User: The target is 7,8-dihydroneopterin aldolase from Verrucomicrobiota.

Target sequence: MFSRKNRTADLILVEELELRSRIGITEEERAEPQRLTVSLELEPARSLSGLGDDLAATVDYFRVCEAVKQLAAERPRSLLETLAEEIAQLILGKFAVCGVTVEVRKYILPDTRWVAVRLRRPE

Starting nanobody, numbered sequentially along the chain: QVQLQESGGGLVQAGGSLRLSCAASGSDFRIKETGWYRQAPGKQRELLASIFINGFKIYADSVKDRFTISRDNAKNTVYLQINSLKPEDTAVYYCNSHIMDSAGYVSEYWGQGTQVTVSS

The predicted pose of the binder on its target:
Amino acid sequence: MFSRKNRTADLILVEELELRSRIGITEEERAEPQRLTVSLELEPARSLSGLGDDLAATVDYFRVCEAVKQLAAERPRSLLETLAEEIAQLILGKFAVCGVTVEVRKYILPDTRWVAVRLRRPE
Amino acid sequence: QVQLQESGGGLVQAGGSLRLSCAASGSDFRIKETGWYRQAPGKQRELLASIFINGFKIYADSVKDRFTISRDNAKNTVYLQINSLKPEDTAVYYCNSHIMDSAGYVSEYWGQGTQVTVSS
Repeated sequence: MFSRKNRTADLILVEELELRSRIGITEEERAEPQRLTVSLELEPARSLSGLGDDLAATVDYFRVCEAVKQLAAERPRSLLETLAEEIAQLILGKFAVCGVTVEVRKYILPDTRWVAVRLRRPE
Repeated sequence: QVQLQESGGGLVQAGGSLRLSCAASGSDFRIKETGWYRQAPGKQRELLASIFINGFKIYADSVKDRFTISRDNAKNTVYLQINSLKPEDTAVYYCNSHIMDSAGYVSEYWGQGTQVTVSS
């Protein structure tokens, strides 16, 4: 029997949230914040039906965005994978979310528009 | 009604160690994340470390080589081992947890704090 909850039914989406982050494998790259974007697919722990227009019954995506921006800015990291993992865990740990897909895009490489890490948690 | 209780603080000489404990009590709850924070007089409360339900951990850069967060699920207790203590580590240490109830709501809880004082 497939899971009682439908993993593709209801999502809350954040598209290309702007981040400033000190990230890269060299100290020179990490010296100044660089532009990243993050896109999120949030699987709410509760159905989106029957909310009664009550913010407490759903996931507050404004607070999610603020928390993610703060996490990205507060310390340097070497890998996009590390930042993406921490974003996923922050969301799963502090919000009523039972699944999350995180895609972080970095724009610094010259011969591509962006490179990205996308991960889904829980796996 | 979940309550968090910190313990393990006290007076210690510079270079010493303490193990702080954060015990959760109550019924019908699932702890999703627990973090340790500290606040020195006149300063903002700062995050030191977090541990998540799946065992993933995050540390502030300032303490990651000296502090270790861990968890005993049987006791609903999260620990912060604080080693090589310096006078500047003197602060009230707080635990904070995000806890999900049976209806799926997630709420934030704070302990009352435990004082750590590091003498030279």

Expert: All structures and binding effects here are predictions from modelled interfaces, not measurements.

User: Tell me what the nanobody mutations p.Lys32Leu and p.Phe52Tyr together do to predicted affinity.

Expert: They lower it, so the parent sequence stays. Lys32 in CDR1 hydrogen-bonds to the backbone of target Leu92 and Phe95, while Phe52 in CDR2 rests on target Gln89, Leu90 and Gly93. Leucine's side chain cannot donate hydrogen bonds, and tyrosine adds a hydroxyl that may fit poorly. The variant has no reliable pose, and either mutation could be responsible.

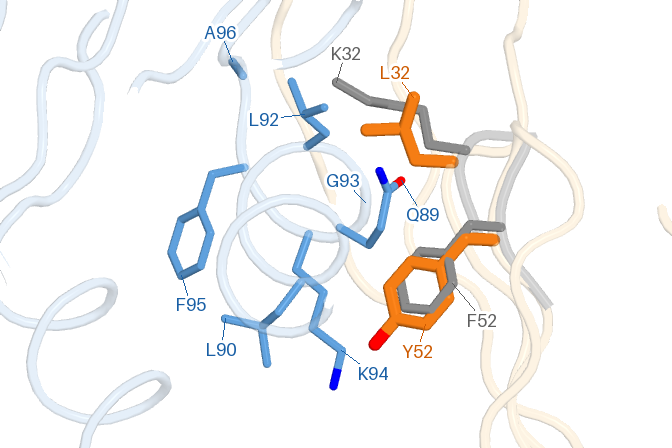
p.Lys32Leu and p.Phe52Tyr near target Gln89, Leu90 and Leu92 to Ala96, with old side chains gray, new ones orange and target residues blue. Each close-up shows one of several predicted models, with close polar atoms joined by dashes; the discussion ignores those that don't recur across predictions.

User: Which direction does predicted affinity move with p.Glu33Ile?

Expert: Downward, and the mutation is dropped. Glu33 in CDR1 lies against target Gly93 and Lys94, at the end of a helix. Isoleucine is nonpolar and branches close to the backbone, which may suit that spot badly, though the variant's placement is too uncertain to tell.

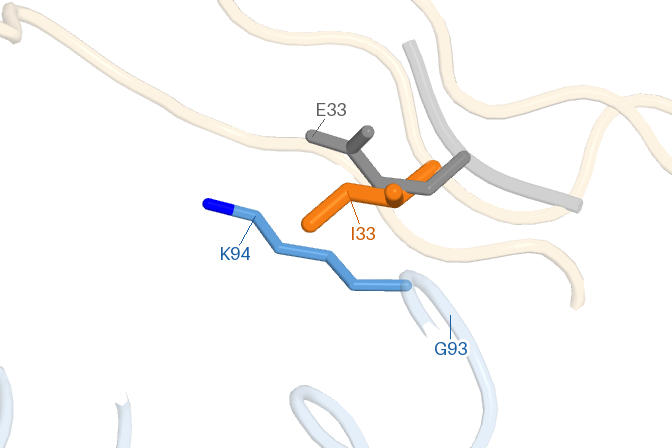
p.Glu33Ile beside target Gly93 and Lys94.

User: Quick question: is p.Gly104Leu predicted to make the nanobody bind better?

Expert: Yes, predicted binding rises sharply, and this becomes the parent sequence. Gly104 in CDR3 only grazes target Ala45, Arg46 and Ala96. Leucine settles against the loop residues Ala45 and Arg46, probably covering nonpolar surface that glycine leaves open. The gain comes despite binder Lys32 losing its hydrogen bond to target Phe95.

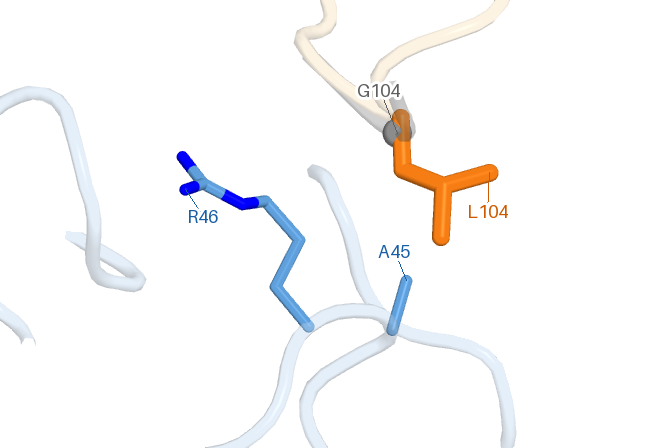
p.Gly104Leu beside target Ala45 and Arg46.

User: Would the p.Asn54Arg variant be preferred over the parent sequence for engaging the target?

Expert: No, they are predicted to bind about equally, so Asn54 stays. This CDR2 asparagine hydrogen-bonds to target Gln89. The longer arginine gives up that bond and reaches target Pro122 instead, an exchange that seems to balance out.

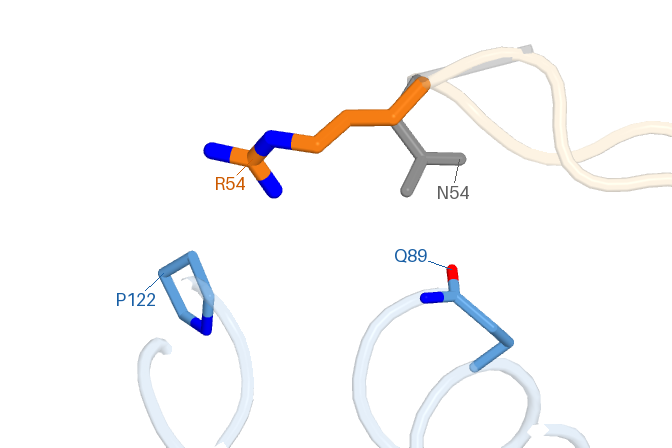
p.Asn54Arg with target Gln89 and Pro122.

User: Is predicted binding worse or better with p.Ile58Tyr?

Expert: Neither; it is about the same, and Ile58 remains. In CDR2, isoleucine touches target Glu86. Tyrosine keeps that contact, extends to target Leu71 and Arg75, and hydrogen-bonds to target Glu74. The contacts don't explain why this broader reach brings no gain.

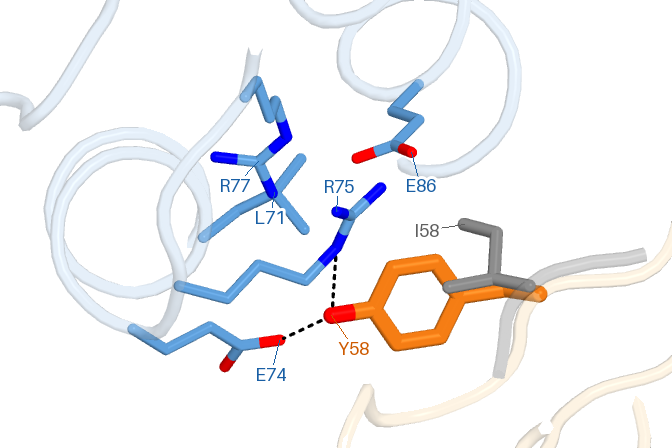
p.Ile58Tyr among target Leu71, Glu74, Arg75, Arg77 and Glu86.

User: Tell me what p.Ile58Lys does to predicted affinity.

Expert: It lowers it greatly, and the parent sequence stands. A lysine might seem a natural partner for target Glu86, which Ile58 touches, but the variant finds no dependable binding position. Since isoleucine and tyrosine both serve, the site may prefer an uncharged, largely hydrophobic side chain, and nearby target Arg75 could repel lysine.

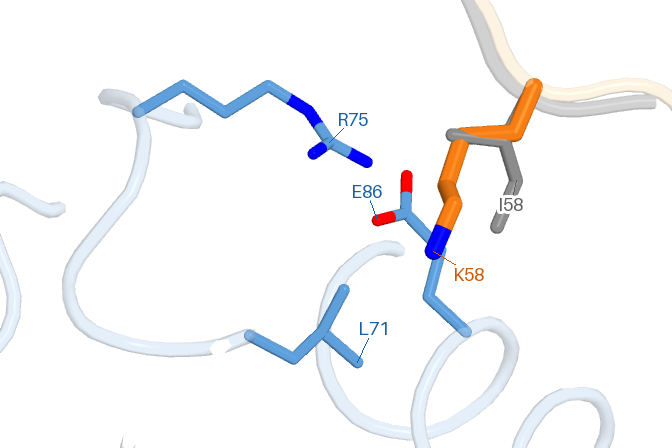
p.Ile58Lys laid onto the parent sequence's pose, near target Leu71, Arg75 and Glu86.

User: Which way does predicted affinity move with p.Leu104Tyr?

Expert: Steeply downward, so Leu104 is kept. Leucine touches both Ala45 and Arg46 of the target, whereas tyrosine holds only Ala45. Neighbouring binder Tyr105 also stops leaning on Arg46. The rigid ring probably fits this loop less well and disturbs the residue next to it.

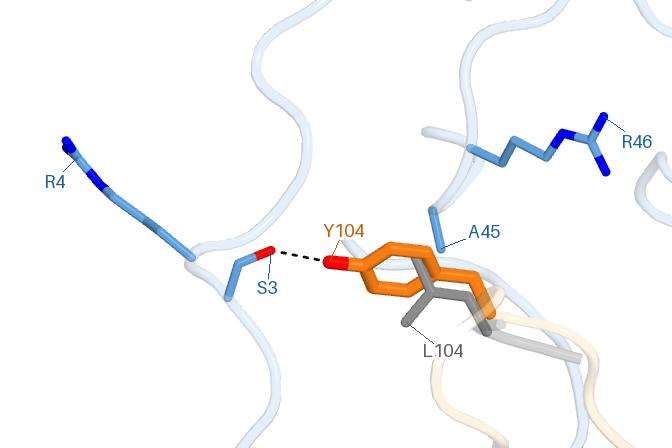
p.Leu104Tyr with target Ser3, Arg4, Ala45 and Arg46.

User: Does p.Asn54Gln improve predicted binding?

Expert: Yes, it goes up, and the mutation joins the parent sequence. Glutamine keeps asparagine's hydrogen bond to target Gln89 and, being a carbon longer, also touches target Leu92 and Pro122. Binder Lys32 gains a hydrogen bond to the backbone of target Val97, while binder Phe52 loses touch with target Gly93. Adding reach while keeping the amide may be what sets glutamine apart from arginine.

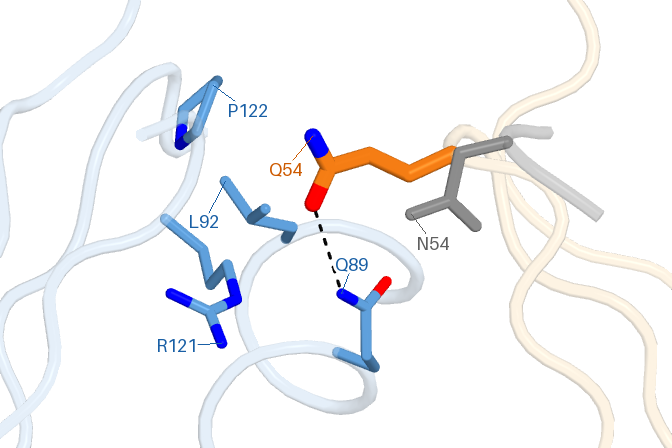
p.Asn54Gln among target Gln89, Leu92, Arg121 and Pro122.

User: Would a variant with p.Tyr105Trp and p.Val106Ile be preferred over the parent sequence?

Expert: No, the parent sequence is predicted to bind better and stays. In CDR3, tryptophan keeps tyrosine's contacts with target Arg46 and Ala56 and adds Ala57. Valine lies against target Phe95 and Ala96, while isoleucine shifts to Lys94 and Phe95. Binder Met100 now touches target Ala96 and the backbone of binder Leu104 bonds to target Arg46, but binder Lys32 loses its bond to target Val97. The added bulk may shift the interface, though neither mutation can be singled out.

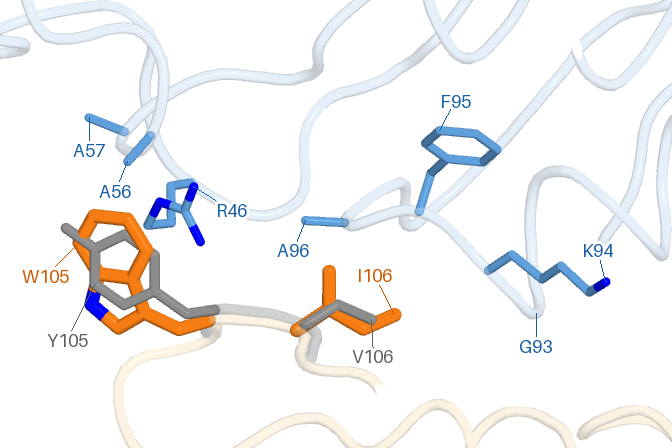
p.Tyr105Trp and p.Val106Ile with target Arg46, Ala56, Ala57 and Gly93 to Ala96.

User: Is predicted binding worse or better with p.Ile53Leu and p.Leu104Ile?

Expert: Worse, and neither is kept. Ile53 in CDR2 brushes target Leu92, while leucine there makes no lasting contact. At 104, isoleucine retains target Ala45 but loses Arg46. Hydrogen bonds also disappear from binder Lys32 to target Val97, binder Gln54 to target Gln89, and the binder Ala103 backbone to target Arg46. Both mutations only move a branch, so shape seems to matter, but their effects can't be separated.

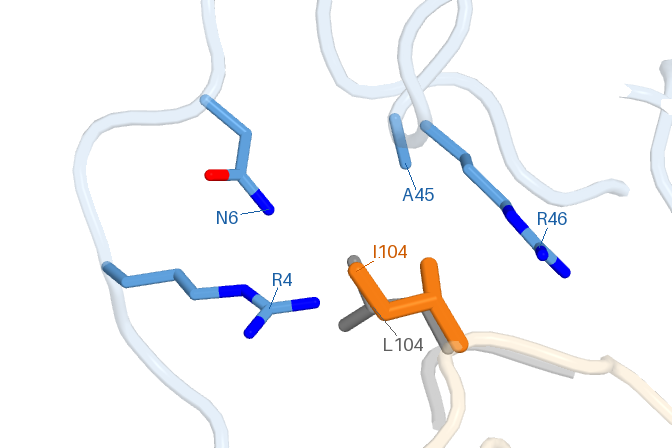
p.Leu104Ile with target Arg4, Asn6, Ala45 and Arg46.

User: Tell me what p.Tyr105Ile does to predicted affinity.

Expert: It leaves it about unchanged, and Tyr105 stays. The tyrosine ring rests on target Arg46 and Ala56, which isoleucine scarcely reaches. That suggests the ring's contacts contribute little.

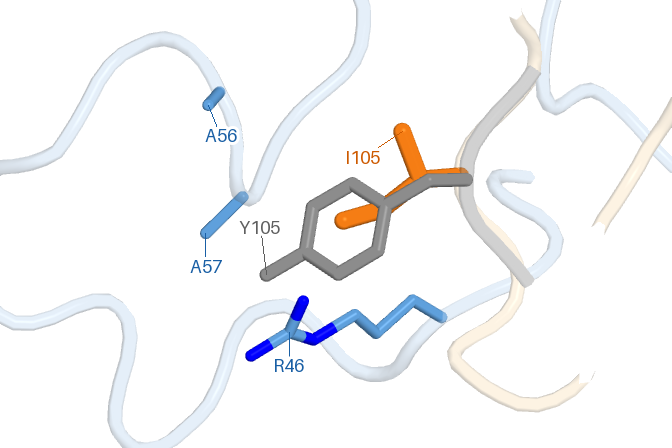
p.Tyr105Ile near target Arg46, Ala56 and Ala57.

User: Which direction does predicted affinity move with p.Glu33Ser and p.Met100Glu?

Expert: Upward, and both enter the parent sequence. Serine gives up glutamate's contact with target Lys94, but stays against target Gly93 and hydrogen-bonds to its backbone. A small hydroxyl suits a helix end, where backbone carbonyls lack partners. In CDR3, Met100 only skims target Ala45 and Ala96, and glutamate has no consistent contact. The serine bond is a plausible cause, but the mutations come as a pair, so the credit is uncertain.

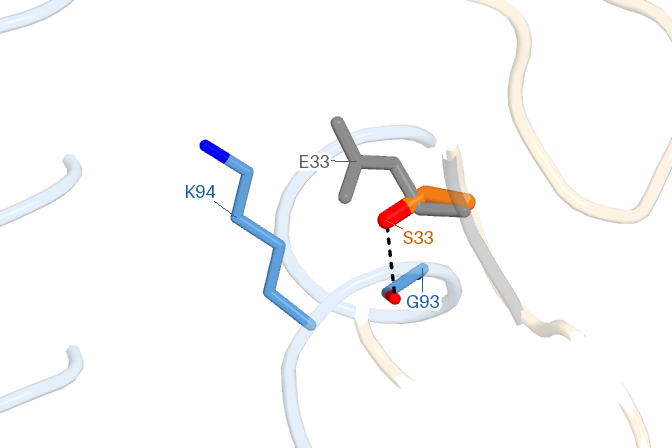
p.Glu33Ser beside target Gly93 and Lys94.

User: Quick question: is p.Phe52His expected to make the nanobody bind better?

Expert: No, it is predicted to bind far worse, so Phe52 remains. Phenylalanine covers target Gln89 and Leu90. Histidine keeps Gln89 and hydrogen-bonds to its backbone but leaves Leu90, and binder Lys32 loses the bond to target Phe95 that it has in the current parent sequence. A polar bond apparently cannot replace the hydrophobic contact.

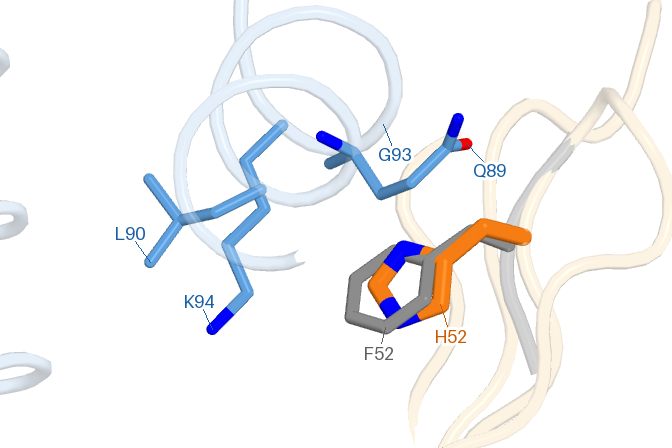
p.Phe52His with target Gln89, Leu90, Gly93 and Lys94.

User: Would the p.Phe52Leu variant be preferred over the parent sequence?

Expert: No, the parent sequence is predicted to bind much better and is retained. Leucine also touches target Gln89 without reaching Leu90. Binder Tyr105 picks up target Ala57, but the hydrogen bonds from binder Lys32 to target Phe95 and binder Gln54 to target Gln89 both go. Hydrophobicity alone seems insufficient without the broad, flat ring.

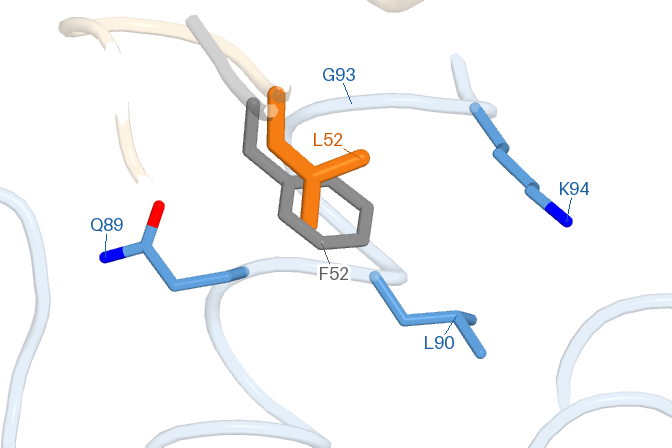
p.Phe52Leu with target Gln89, Leu90, Gly93 and Lys94.

User: Is predicted binding worse or better with p.His98Pro and p.Tyr105Arg?

Expert: Much worse, and both are discarded. His98 in CDR3 touches target Lys94; proline keeps that and adds Gly93, but may constrain the loop. Tyr105, which here hydrogen-bonds to target Arg46 and lies against it and Ala56, gives way to a positive charge close to that arginine. Binder Gln54 loses its bond to target Gln89. New contacts from binder Phe52 to target Gly93 and binder Asp61 to target Arg75 don't compensate, nor does a salt bridge from binder Glu108 to target Lys94. Repulsion is a plausible cause, though the proline may share the blame.

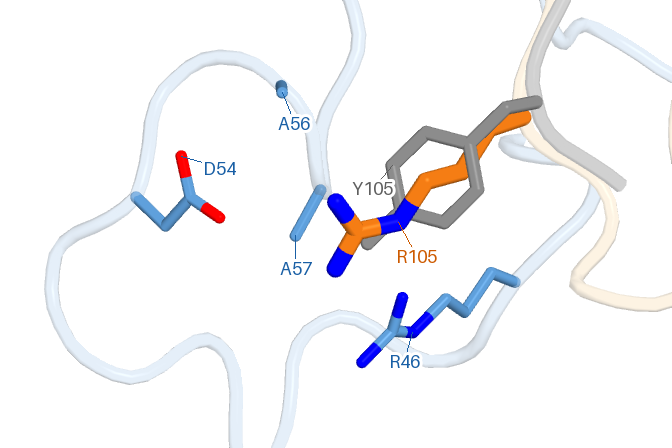
p.Tyr105Arg with target Arg46, Asp54, Ala56 and Ala57.

User: Tell me what p.Phe52Asp does to predicted affinity.

Expert: It lowers it drastically, so Phe52 stays. A short, charged side chain replaces the ring that covers target Gln89 and Leu90, and no trustworthy pose emerges. As with histidine and leucine, losing the large nonpolar face is the likely problem, perhaps compounded by the cost of burying a charge.

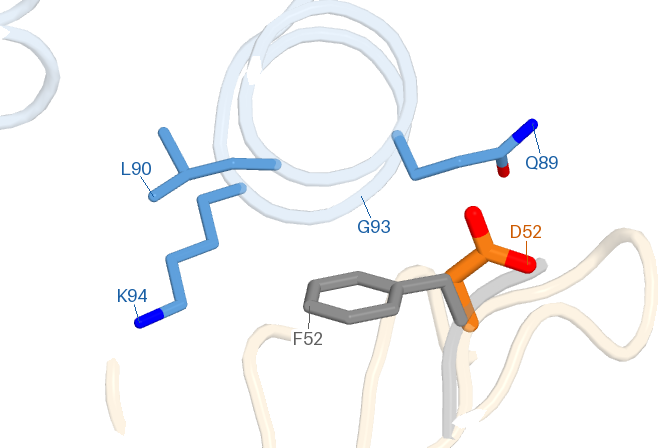
p.Phe52Asp laid onto the parent sequence's pose, near target Gln89, Leu90, Gly93 and Lys94.

User: Which direction does predicted affinity move with p.Ser33Thr?

Expert: Downward, and Ser33 is kept. Threonine touches target Gly93 and hydrogen-bonds to its backbone just as serine does, so the contacts don't explain the drop. Isoleucine also fares poorly here, hinting that a branch next to the backbone is unwelcome.

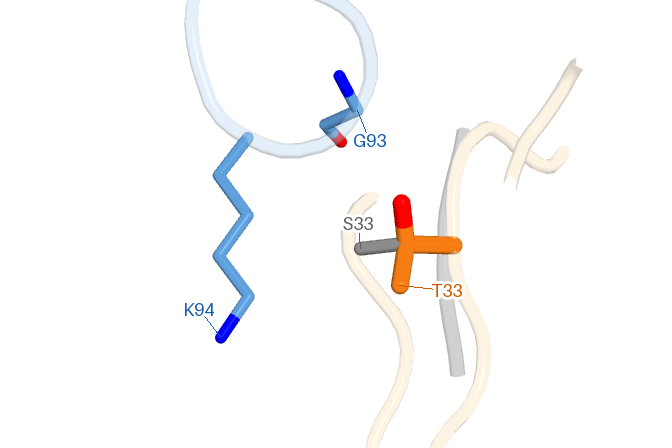
p.Ser33Thr beside target Gly93 and Lys94.

User: Does p.Tyr105Phe improve predicted binding?

Expert: No, it stays about the same, and the parent sequence is unchanged. Phenylalanine still rests on target Arg46 but loses the hydrogen bond to it and the contact with target Ala56. As with isoleucine, those interactions look dispensable.

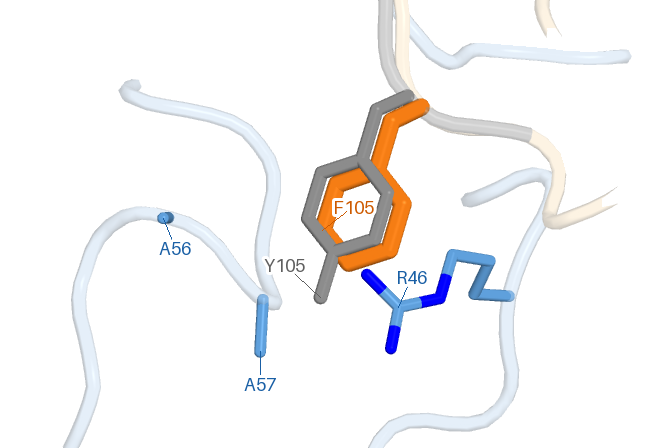
p.Tyr105Phe near target Arg46, Ala56 and Ala57.

User: Which design is best overall?

Expert: The one carrying p.Glu33Ser, p.Asn54Gln, p.Met100Glu and p.Gly104Leu. It is predicted to bind far better than the starting nanobody, with a confidently modelled interface.

Final sequence: QVQLQESGGGLVQAGGSLRLSCAASGSDFRIKSTGWYRQAPGKQRELLASIFIQGFKIYADSVKDRFTISRDNAKNTVYLQINSLKPEDTAVYYCNSHIEDSALYVSEYWGQGTQVTVSS

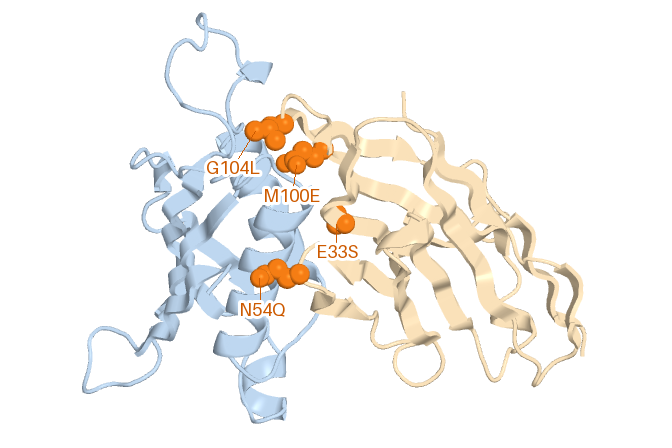
The whole final complex, with the target pale blue, the nanobody pale orange and side chains that differ from the start as orange spheres.

User: What does this target want from a binder?

Expert: The predictions favor gripping the target helix from Glu85 to Lys94 and the loop after it, while also covering the target's Ala45–Arg46 loop. The clearest needs are phenylalanine at binder position 52, over target Gln89 and Leu90, and leucine at 104, against target Ala45 and Arg46.

Around these, they favor glutamine at binder 54 to bond with target Gln89, and serine at 33 to bond with the target Gly93 backbone, though serine's gain comes paired with Glu100. Binder Lys32 bonds to the backbone of target Leu92, Phe95 and Val97 and looks worth keeping, although it is never changed alone. Binder Phe56, His98 and Val106 add further contact, but their individual worth is unknown. Position 58 accepts isoleucine or tyrosine, and 105 accepts tyrosine, phenylalanine or isoleucine.

The predictions argue against smaller or polar residues at binder 52, tyrosine at 104, threonine or isoleucine at 33, lysine at 58 and, less certainly, a positive charge at 105 beside target Arg46.